The target is a BLUF domain-containing protein from Pirellulales: MLKQVLYSSTANTDITMRDVLEIIRVSHNRNSKSGLTGGLLFLDGYFYQLLEGIPSDVDAAMQRIQRDWRHHDVHVRRQQRVTSPVFTDDWMALRSDAQIPTEVLQEYHYQPGMPAERYQADDLFAFLIACFENELHQQMVH

The starting design is an 88-residue minibinder: MKFDEVIDELISISDDGMGFIKNQLDTGNLDLEAHQKNAAGIKARFEALYEKVKGDKLHMKIFNFVFFHIMGAAADHDEYIKEEHAKQ

The predicted pose of the binder on its target:
């Protein structure tokens, strides 16, 4: 049985793409052997992450996430045990607002600037999954 | 290219691209031609990095995340400048 955690958090006000990339670097270099999978969405100053894996590995990762200075107001929105991961890659998926189809934003009633905690947990879960299910024509420039 | 090298280059490109935009916003010097020239240079740096990372799944995921964020910000700034010029 795997543990699955969805959290939201607020990026600290001076955070930059440099800081996001350092988070990615540390997470990858520290957790490369853990078998954790998931998706990270950085959108309008909020982080949304689905994290999946062996319960002890997920719990250890959540402790590190809770202590990270780059964000605050970390809220576990949903957690459960699952038989298989949603993200089958061995590393974390990433999406920014520019990579999300307009129809997904509309279908899930995304409102730019609305605090993350105003969304219902099941809606956030479905929204996050939808953000990663379809590849856009926003591939690398020719 | 090694993972840490890809991260370093993406940080460098991002810092330069966002720094230019921030400088125009901070100074109020909203020069459209200068912005478009800078954005073209930033895009060329992404294109050069793409050629080095296009065969690696992980590198490409991080590359696309940064590329679309930065080029989106450049496009938003282009629109902002045009709007401000229209007010005057």
């Amino acid at each position: 049985m795997l543990k699955q955690v969805l959290y939201s958090s607020t990026a600290n006000t001076d955070i930059t793409m440099r800081d996001v990339l350092e988070i990615i670097r540390v997470s990858h270099n520290r957790n490369s052997k853990s078998g954790l999978t998931g998706g990270l969405l950085f959108l309008d100053g909020y982080f949304y992450q689905l994290l999946e894996g062996i319960p002890s590995d997920v719990d250890a990762a959540m402790q590190r996430i809770q202590r990270d200075w780059r964000h605050h107001d970390v809220h576990v929105r949903r957690q459960q045990r699952v038989t298989s991961p949603v993200f089958t890659d061995d590393w974390m998926a990433l999406r920014s607002d520019a990579q999300i189809p307009t129809e997904v934003l509309q279908e899930y009633h995304y409102q730019p600037g609305m605090p993350a905690e105003r969304y219902q947990a099941d809606d956030l879960f479905a929204f996050l999954i939808a953000c990663f299910e379809n590849e856009l024509h926003q591939q690398m420039v020719h | 290219m090694k993972f840490d090298e890809v991260i370093d280059e993406l940080i460098s490109i991002s810092d330069d691209g966002m720094g230019f935009i921030k400088n125009q916003l901070d100074t109020g010097n909203l020069d459209l031609e200068a912005h478009q020239k800078n954005a073209a240079g930033i895009k060329a740096r992404f294109e050069a990095l793409y050629e080095k990372v296009k065969g690696d799944k992980l590198h490409m995921k991080i590359f696309n995340f940064v590329f679309f964020h930065i080029m989106g910000a450049a496009a938003d700034h282009d629109e902002y400048i045009k709007e401000e010029h229209a007010k005057q």

The binder's first helix lies along a target helix bearing Met17, Arg18, Leu21 and Arg25. Its third helix reaches that helix, the target's loop residue Trp91 and the strand around Leu94, while its second meets the target's tail near Met140. All structures and effects described here are a model's predictions, plausible but untested. Edited residues belong to the binder, and their contact partners to the target.

## Mutant 1

Q: Ile62 in helix 3 touches Ile24, Trp91 and Leu94, while binder Phe67 has no steady partner. What do I62F and F67R do?

A: Computed binding holds level. Phe62 keeps Ile24 and Leu94 but loses Trp91, and Arg67 stays unengaged. Position 62 seems to tolerate a larger hydrophobic group.

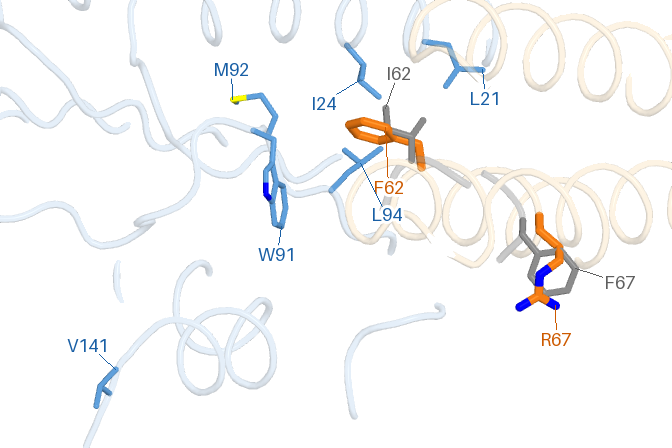
I62F and F67R near Ile24, Trp91 and Leu94, with old side chains gray, new ones orange and target residues blue. In every panel, a dashed line is a polar contact in that particular model; a bond that most other predictions lack is treated as absent in the text.

## Mutant 2

Q: Lys43 in helix 2 touches Val141, and Lys61 in helix 3 touches Trp91. How do K43S and K61F fare?

A: Predicted binding hardly changes. The binder shifts, Ser43 disengages, and Phe61 meets Ala93, Leu94, Arg95 and Glu135. Losses elsewhere may offset this new packing.

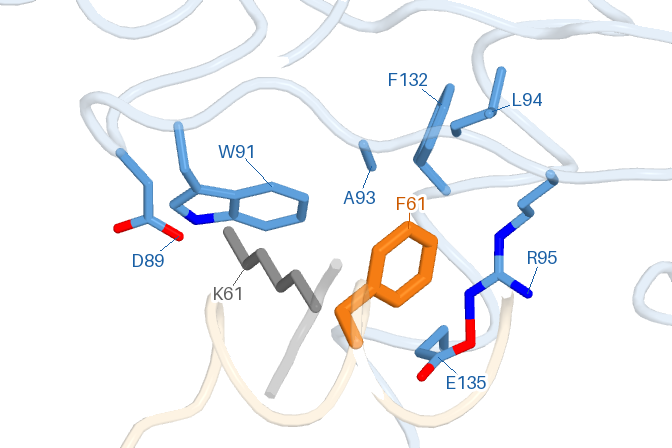
K61F with target Trp91, Ala93, Leu94 and Arg95.

## Mutant 3

Q: Asp4 in helix 1 forms a salt bridge with Arg25 and a hydrogen bond with Asn29. Tyr50 in helix 2 touches Met140. What follows from D4P and Y50Q?

A: The pair is computed to be neutral. Pro4 only grazes Arg25, and Gln50 meets Val141, suggesting that Asp4's polar contacts are dispensable here.

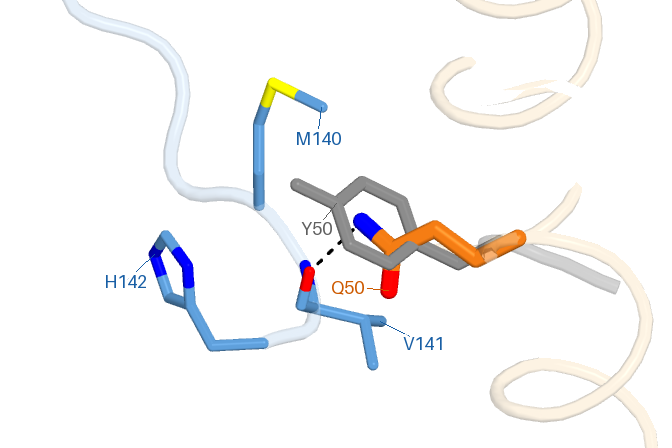
Y50Q beside target Met140 and Val141.

## Mutant 4

Q: Ser14 in helix 1 touches Met17, and Leu58 in helix 3 touches His28 and Trp91. What about S14V and L58W?

A: Predicted stability stays about the same. Val14 keeps Met17, while Trp58 trades His28 for Asp90, so the added bulk apparently buys little.

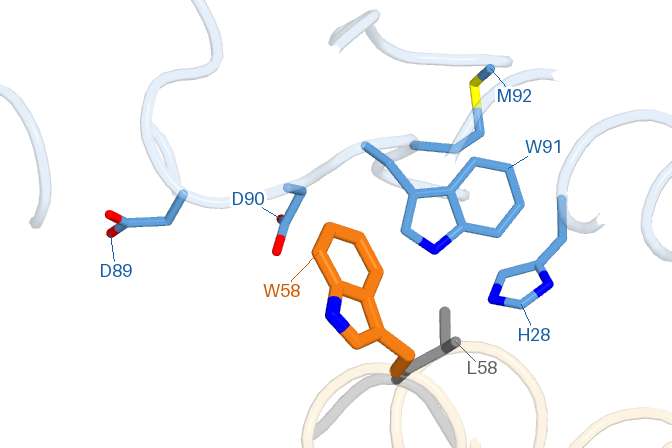
L58W among target His28, Asp90 and Trp91.

## Mutant 5

Q: D4L replaces the partner of Arg25 and Asn29, and L58F that of His28 and Trp91. What happens?

A: Computed binding goes down. Leu4 loses the polar bonds, Phe58 lies against Trp91, Met92 and Ala93, and binder Lys61 nears target Arg95. Repulsion between those positive charges may contribute, since losing the salt bridge is tolerated in mutant 3.

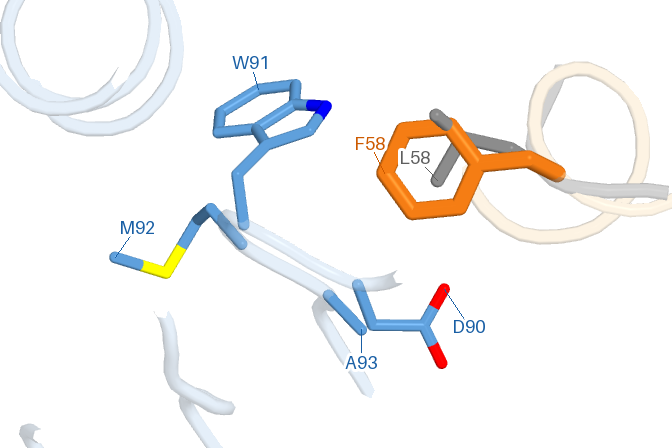
L58F near target Trp91, Met92 and Ala93, with the old binder laid onto the new pose.

## Mutant 6

Q: In helix 3, Leu58 touches His28 and Trp91, and Val66 touches Met17 and Leu21. What do L58T and V66A bring?

A: They are predicted to stabilize the complex, and this mutant replaces the start as the running best. Thr58 keeps Trp91, and Ala66 just brushes Leu21. Binder Phe65 gains a backbone hydrogen bond to Ser96, and binder His69 bonds to Asp97. Smaller side chains may let the helix settle, though neither edit is tested alone.

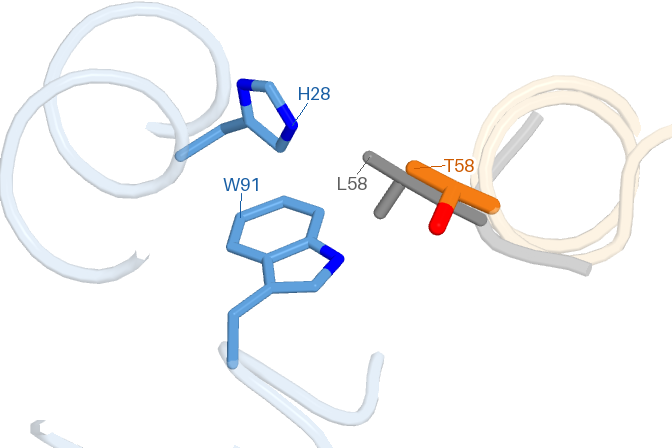
L58T beside target His28 and Trp91.

## Mutant 7

Q: Asp4 pairs with Arg25, and Asn64 in helix 3 grazes Gln99. How do D4G and N64L compare?

A: They are predicted to weaken binding. Gly4 loses the salt bridge, Leu64 remains marginal, and binder Phe3 leaves Arg25. Flexible glycine may loosen the helix's start.

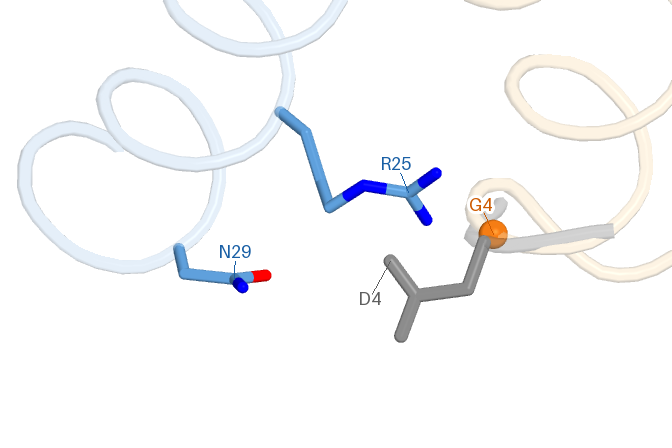
D4G near target Arg25 and Asn29.

## Mutant 8

Q: Ile11 in helix 1 sits against Arg18, Leu21 and Glu22, and Phe68 in helix 3 against Gln99. What results from I11W and F68I?

A: Computed binding drops sharply. Trp11 adds Arg25 and a hydrogen bond to Arg18's backbone, and Ile68 keeps Gln99, but binder Ile7 and Lys61 lose contacts. The large ring may disturb neighboring packing.

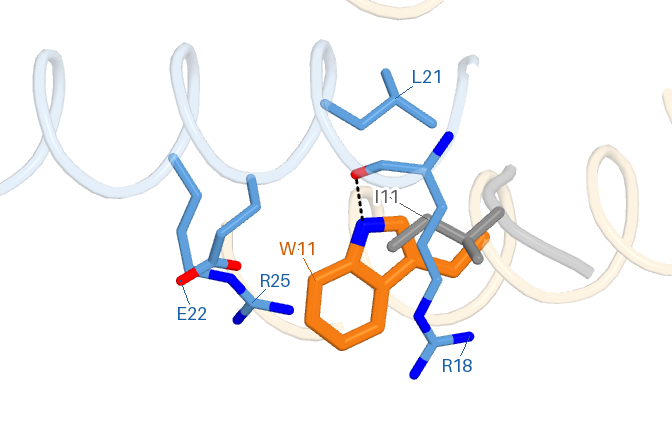
I11W among target Arg18, Leu21, Glu22 and Arg25.

## Mutant 9

Q: Ile7 in helix 1 touches Leu21 and Arg25. Phe65 in helix 3 nestles among Met17, Val20, Ile24, Phe42 and Leu94 through Ser96. What do I7W and F65H do?

A: They are predicted to destabilize the complex greatly. The binder cannot be placed reliably, so its new contacts are unknown. Polar histidine may suit the greasy pocket poorly, or tryptophan may crowd the first helix.

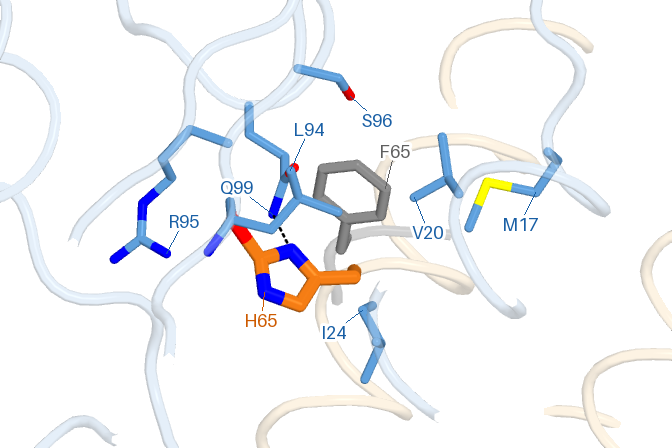
F65H with target Met17, Val20, Ile24 and Leu94.

## Mutant 10

Q: Ile62 touches Ile24, beside the pocket holding binder Phe65. How do I62K and F65M fare?

A: The pair is computed to be unfavorable. Lys62 keeps Ile24, pairs with Asp90 and bonds to Trp91's backbone. Met65 finds new partners but loses Met17, Phe42 and Leu94 through Ser96. A flexible chain probably fills this pocket less well than a flat ring.

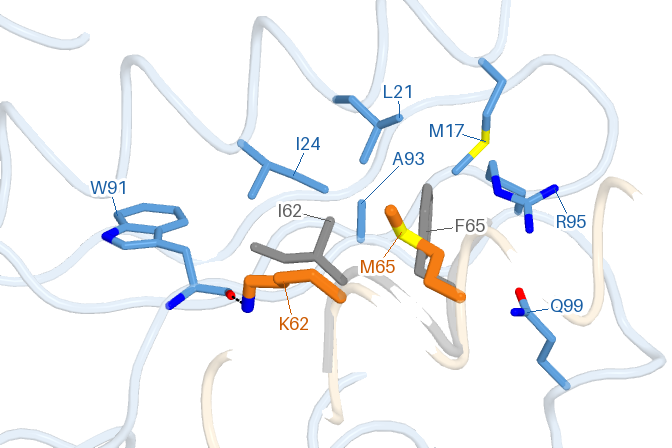
F65M and I62K near target Met17, Ile24 and Trp91.

## Mutant 11

Q: In helix 1, Ile7 touches Leu21 and Arg25, while binder Met18 has no steady partner. What about I7V and M18E?

A: Computed binding goes up, and both edits join the running best. Val7 keeps Arg25, while binder Ile62 picks up Leu21. Glu18 rests against Met17 and hydrogen-bonds to its backbone, plausibly capping the target helix, whose exposed amides suit a carboxylate. Either edit could be responsible.

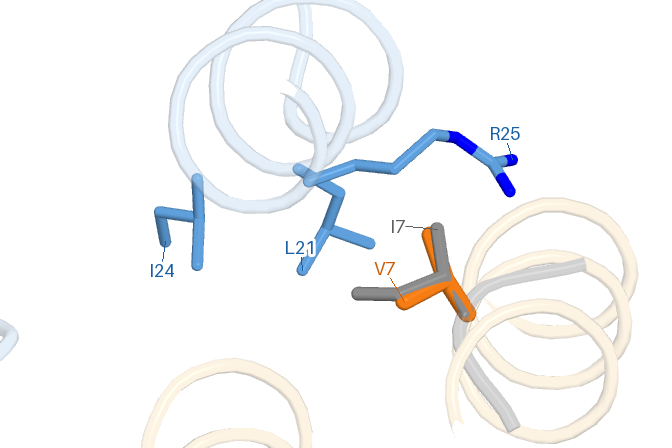
I7V beside target Leu21, Ile24 and Arg25.

## Mutant 12

Q: Binder Glu18 bonds to Met17's backbone, and Phe68 now touches Ala98, Gln99 and Val141. What follows from E18N and F68T?

A: They are predicted to weaken binding severely. Asn18 scarcely reaches Met17, Thr68 keeps only Gln99, and binder Phe65 loses Phe42 and its Ser96 bond. Both replacements may be too short.

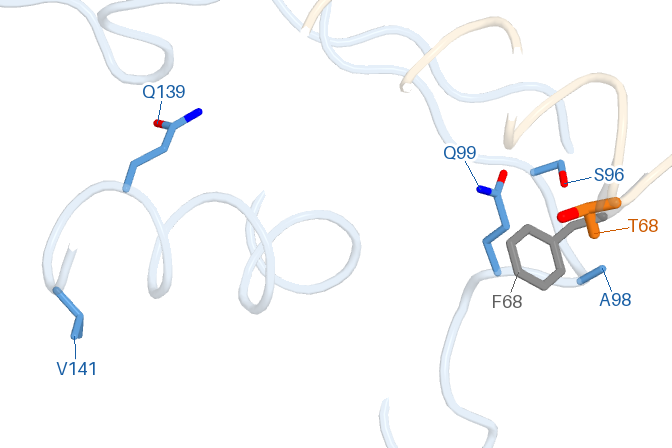
F68T near target Ala98, Gln99 and Val141.

## Mutant 13

Q: In helix 3, Lys57 grazes Asp89, and Lys61 now forms salt bridges with Asp89 and Asp90. What do K57N and K61R bring?

A: Computed binding goes down. Asn57 has no steady contact, and Arg61 pairs only with Asp90. Less positive charge beside this acidic loop is a likely cause.

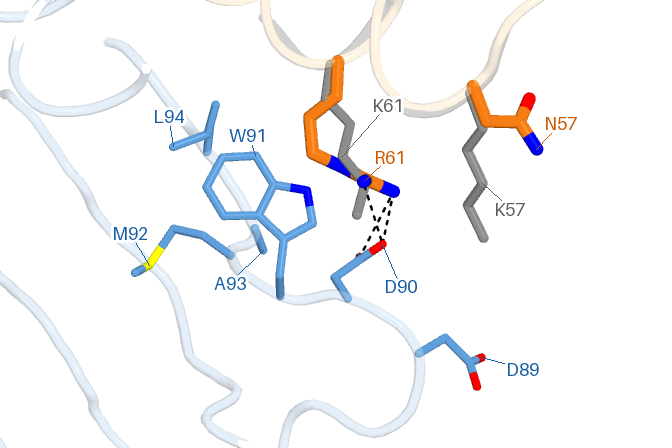
K61R and K57N beside target Asp89 and Asp90.

## Mutant 14

Q: Asp15 in helix 1 pairs with Arg18. His69 in helix 3 touches Met17 and bonds to Asp97. How do D15E and H69W compare?

A: They are computed to be strongly unfavorable. Glu15 preserves the salt bridge. Trp69 reaches Val20 and Phe42 but gives up Asp97, and binder Phe65 loses its Ser96 bond, suggesting that tryptophan intrudes on the pocket.

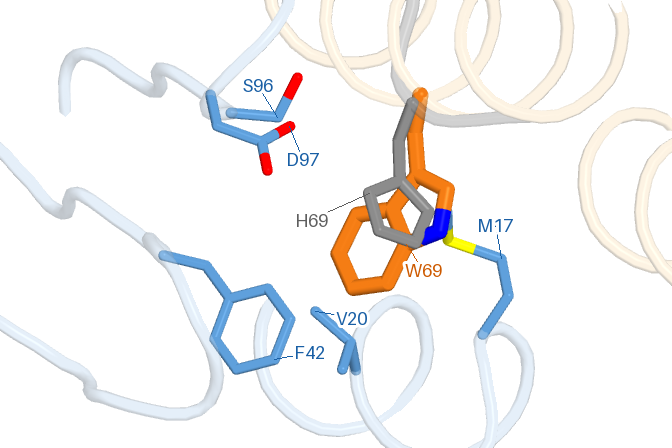
H69W among target Met17, Val20, Phe42 and Asp97.

## Mutant 15

Q: Ile11 touches target Arg18, Leu21 and Glu22, and binder Glu18 holds Met17. What happens with I11F and E18K?

A: A large destabilization is predicted. Phe11 adds Arg25, but Lys18 disengages and binder Ser14 leaves Met17. Lysine cannot accept a hydrogen bond as glutamate does, and a ring at position 11 may again be too bulky.

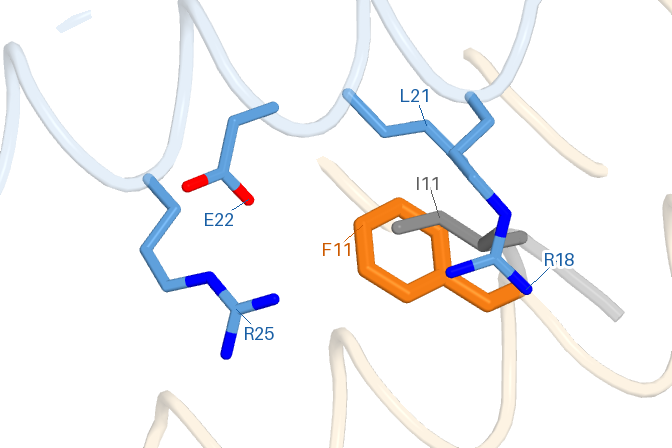
I11F among target Arg18, Leu21, Glu22 and Arg25.

## Mutant 16

Q: Glu18 holds Met17, and Glu47 in helix 2 touches Met140. What do E18H and E47Y do?

A: Computed binding is essentially unchanged, so the running best stands. His18 meets Thr16, and Tyr47 has no steady partner. The contacts do not explain this tolerance, but the backbone bond appears replaceable.

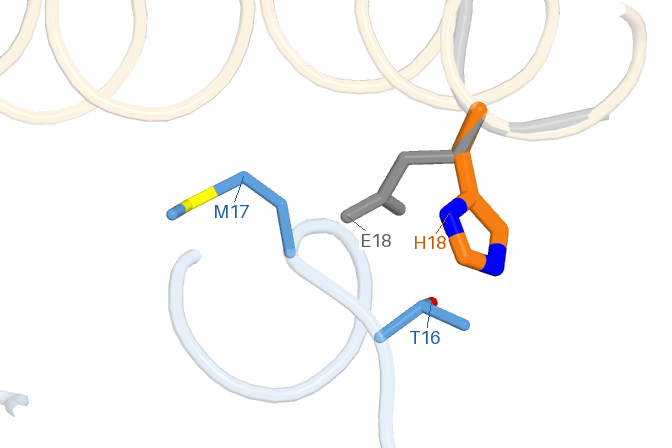
E18H beside target Thr16 and Met17.

## The resulting design

The overall best carries L58T, V66A, I7V and M18E, and is predicted to bind far better than the start: MKFDEVVDELISISDDGEGFIKNQLDTGNLDLEAHQKNAAGIKARFEALYEKVKGDKTHMKIFNFAFFHIMGAAADHDEYIKEEHAKQ

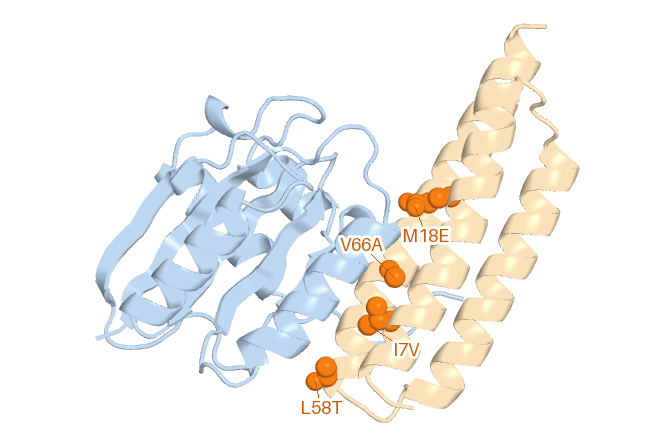
The final complex, with the target pale blue, the binder pale orange and changed side chains as orange spheres.

The predictions favor an interface carried by binder helices 1 and 3. In helix 1, they favor moderate aliphatic groups at 7 and 11, acids at 4, 8 and 15 facing target Arg25 and Arg18, and a residue at 18 that reaches target Thr16 or Met17.

In helix 3, they favor phenylalanine at 65 in the hydrophobic pocket, a hydrophobic group at 62 and small residues at 58 and 66. Binder Lys61 suits the acidic loop, Phe68 covers target Ala98 and Gln99, and His69 bonds to target Asp97. Helix 2 seems more forgiving.

Because edits come in pairs, individual blame is uncertain, but the predictions discourage large rings at binder positions 7 and 11, tryptophan at 69, glycine at 4, lysine at 18, less positive charge near the acidic loop, and replacing Phe65 or Phe68.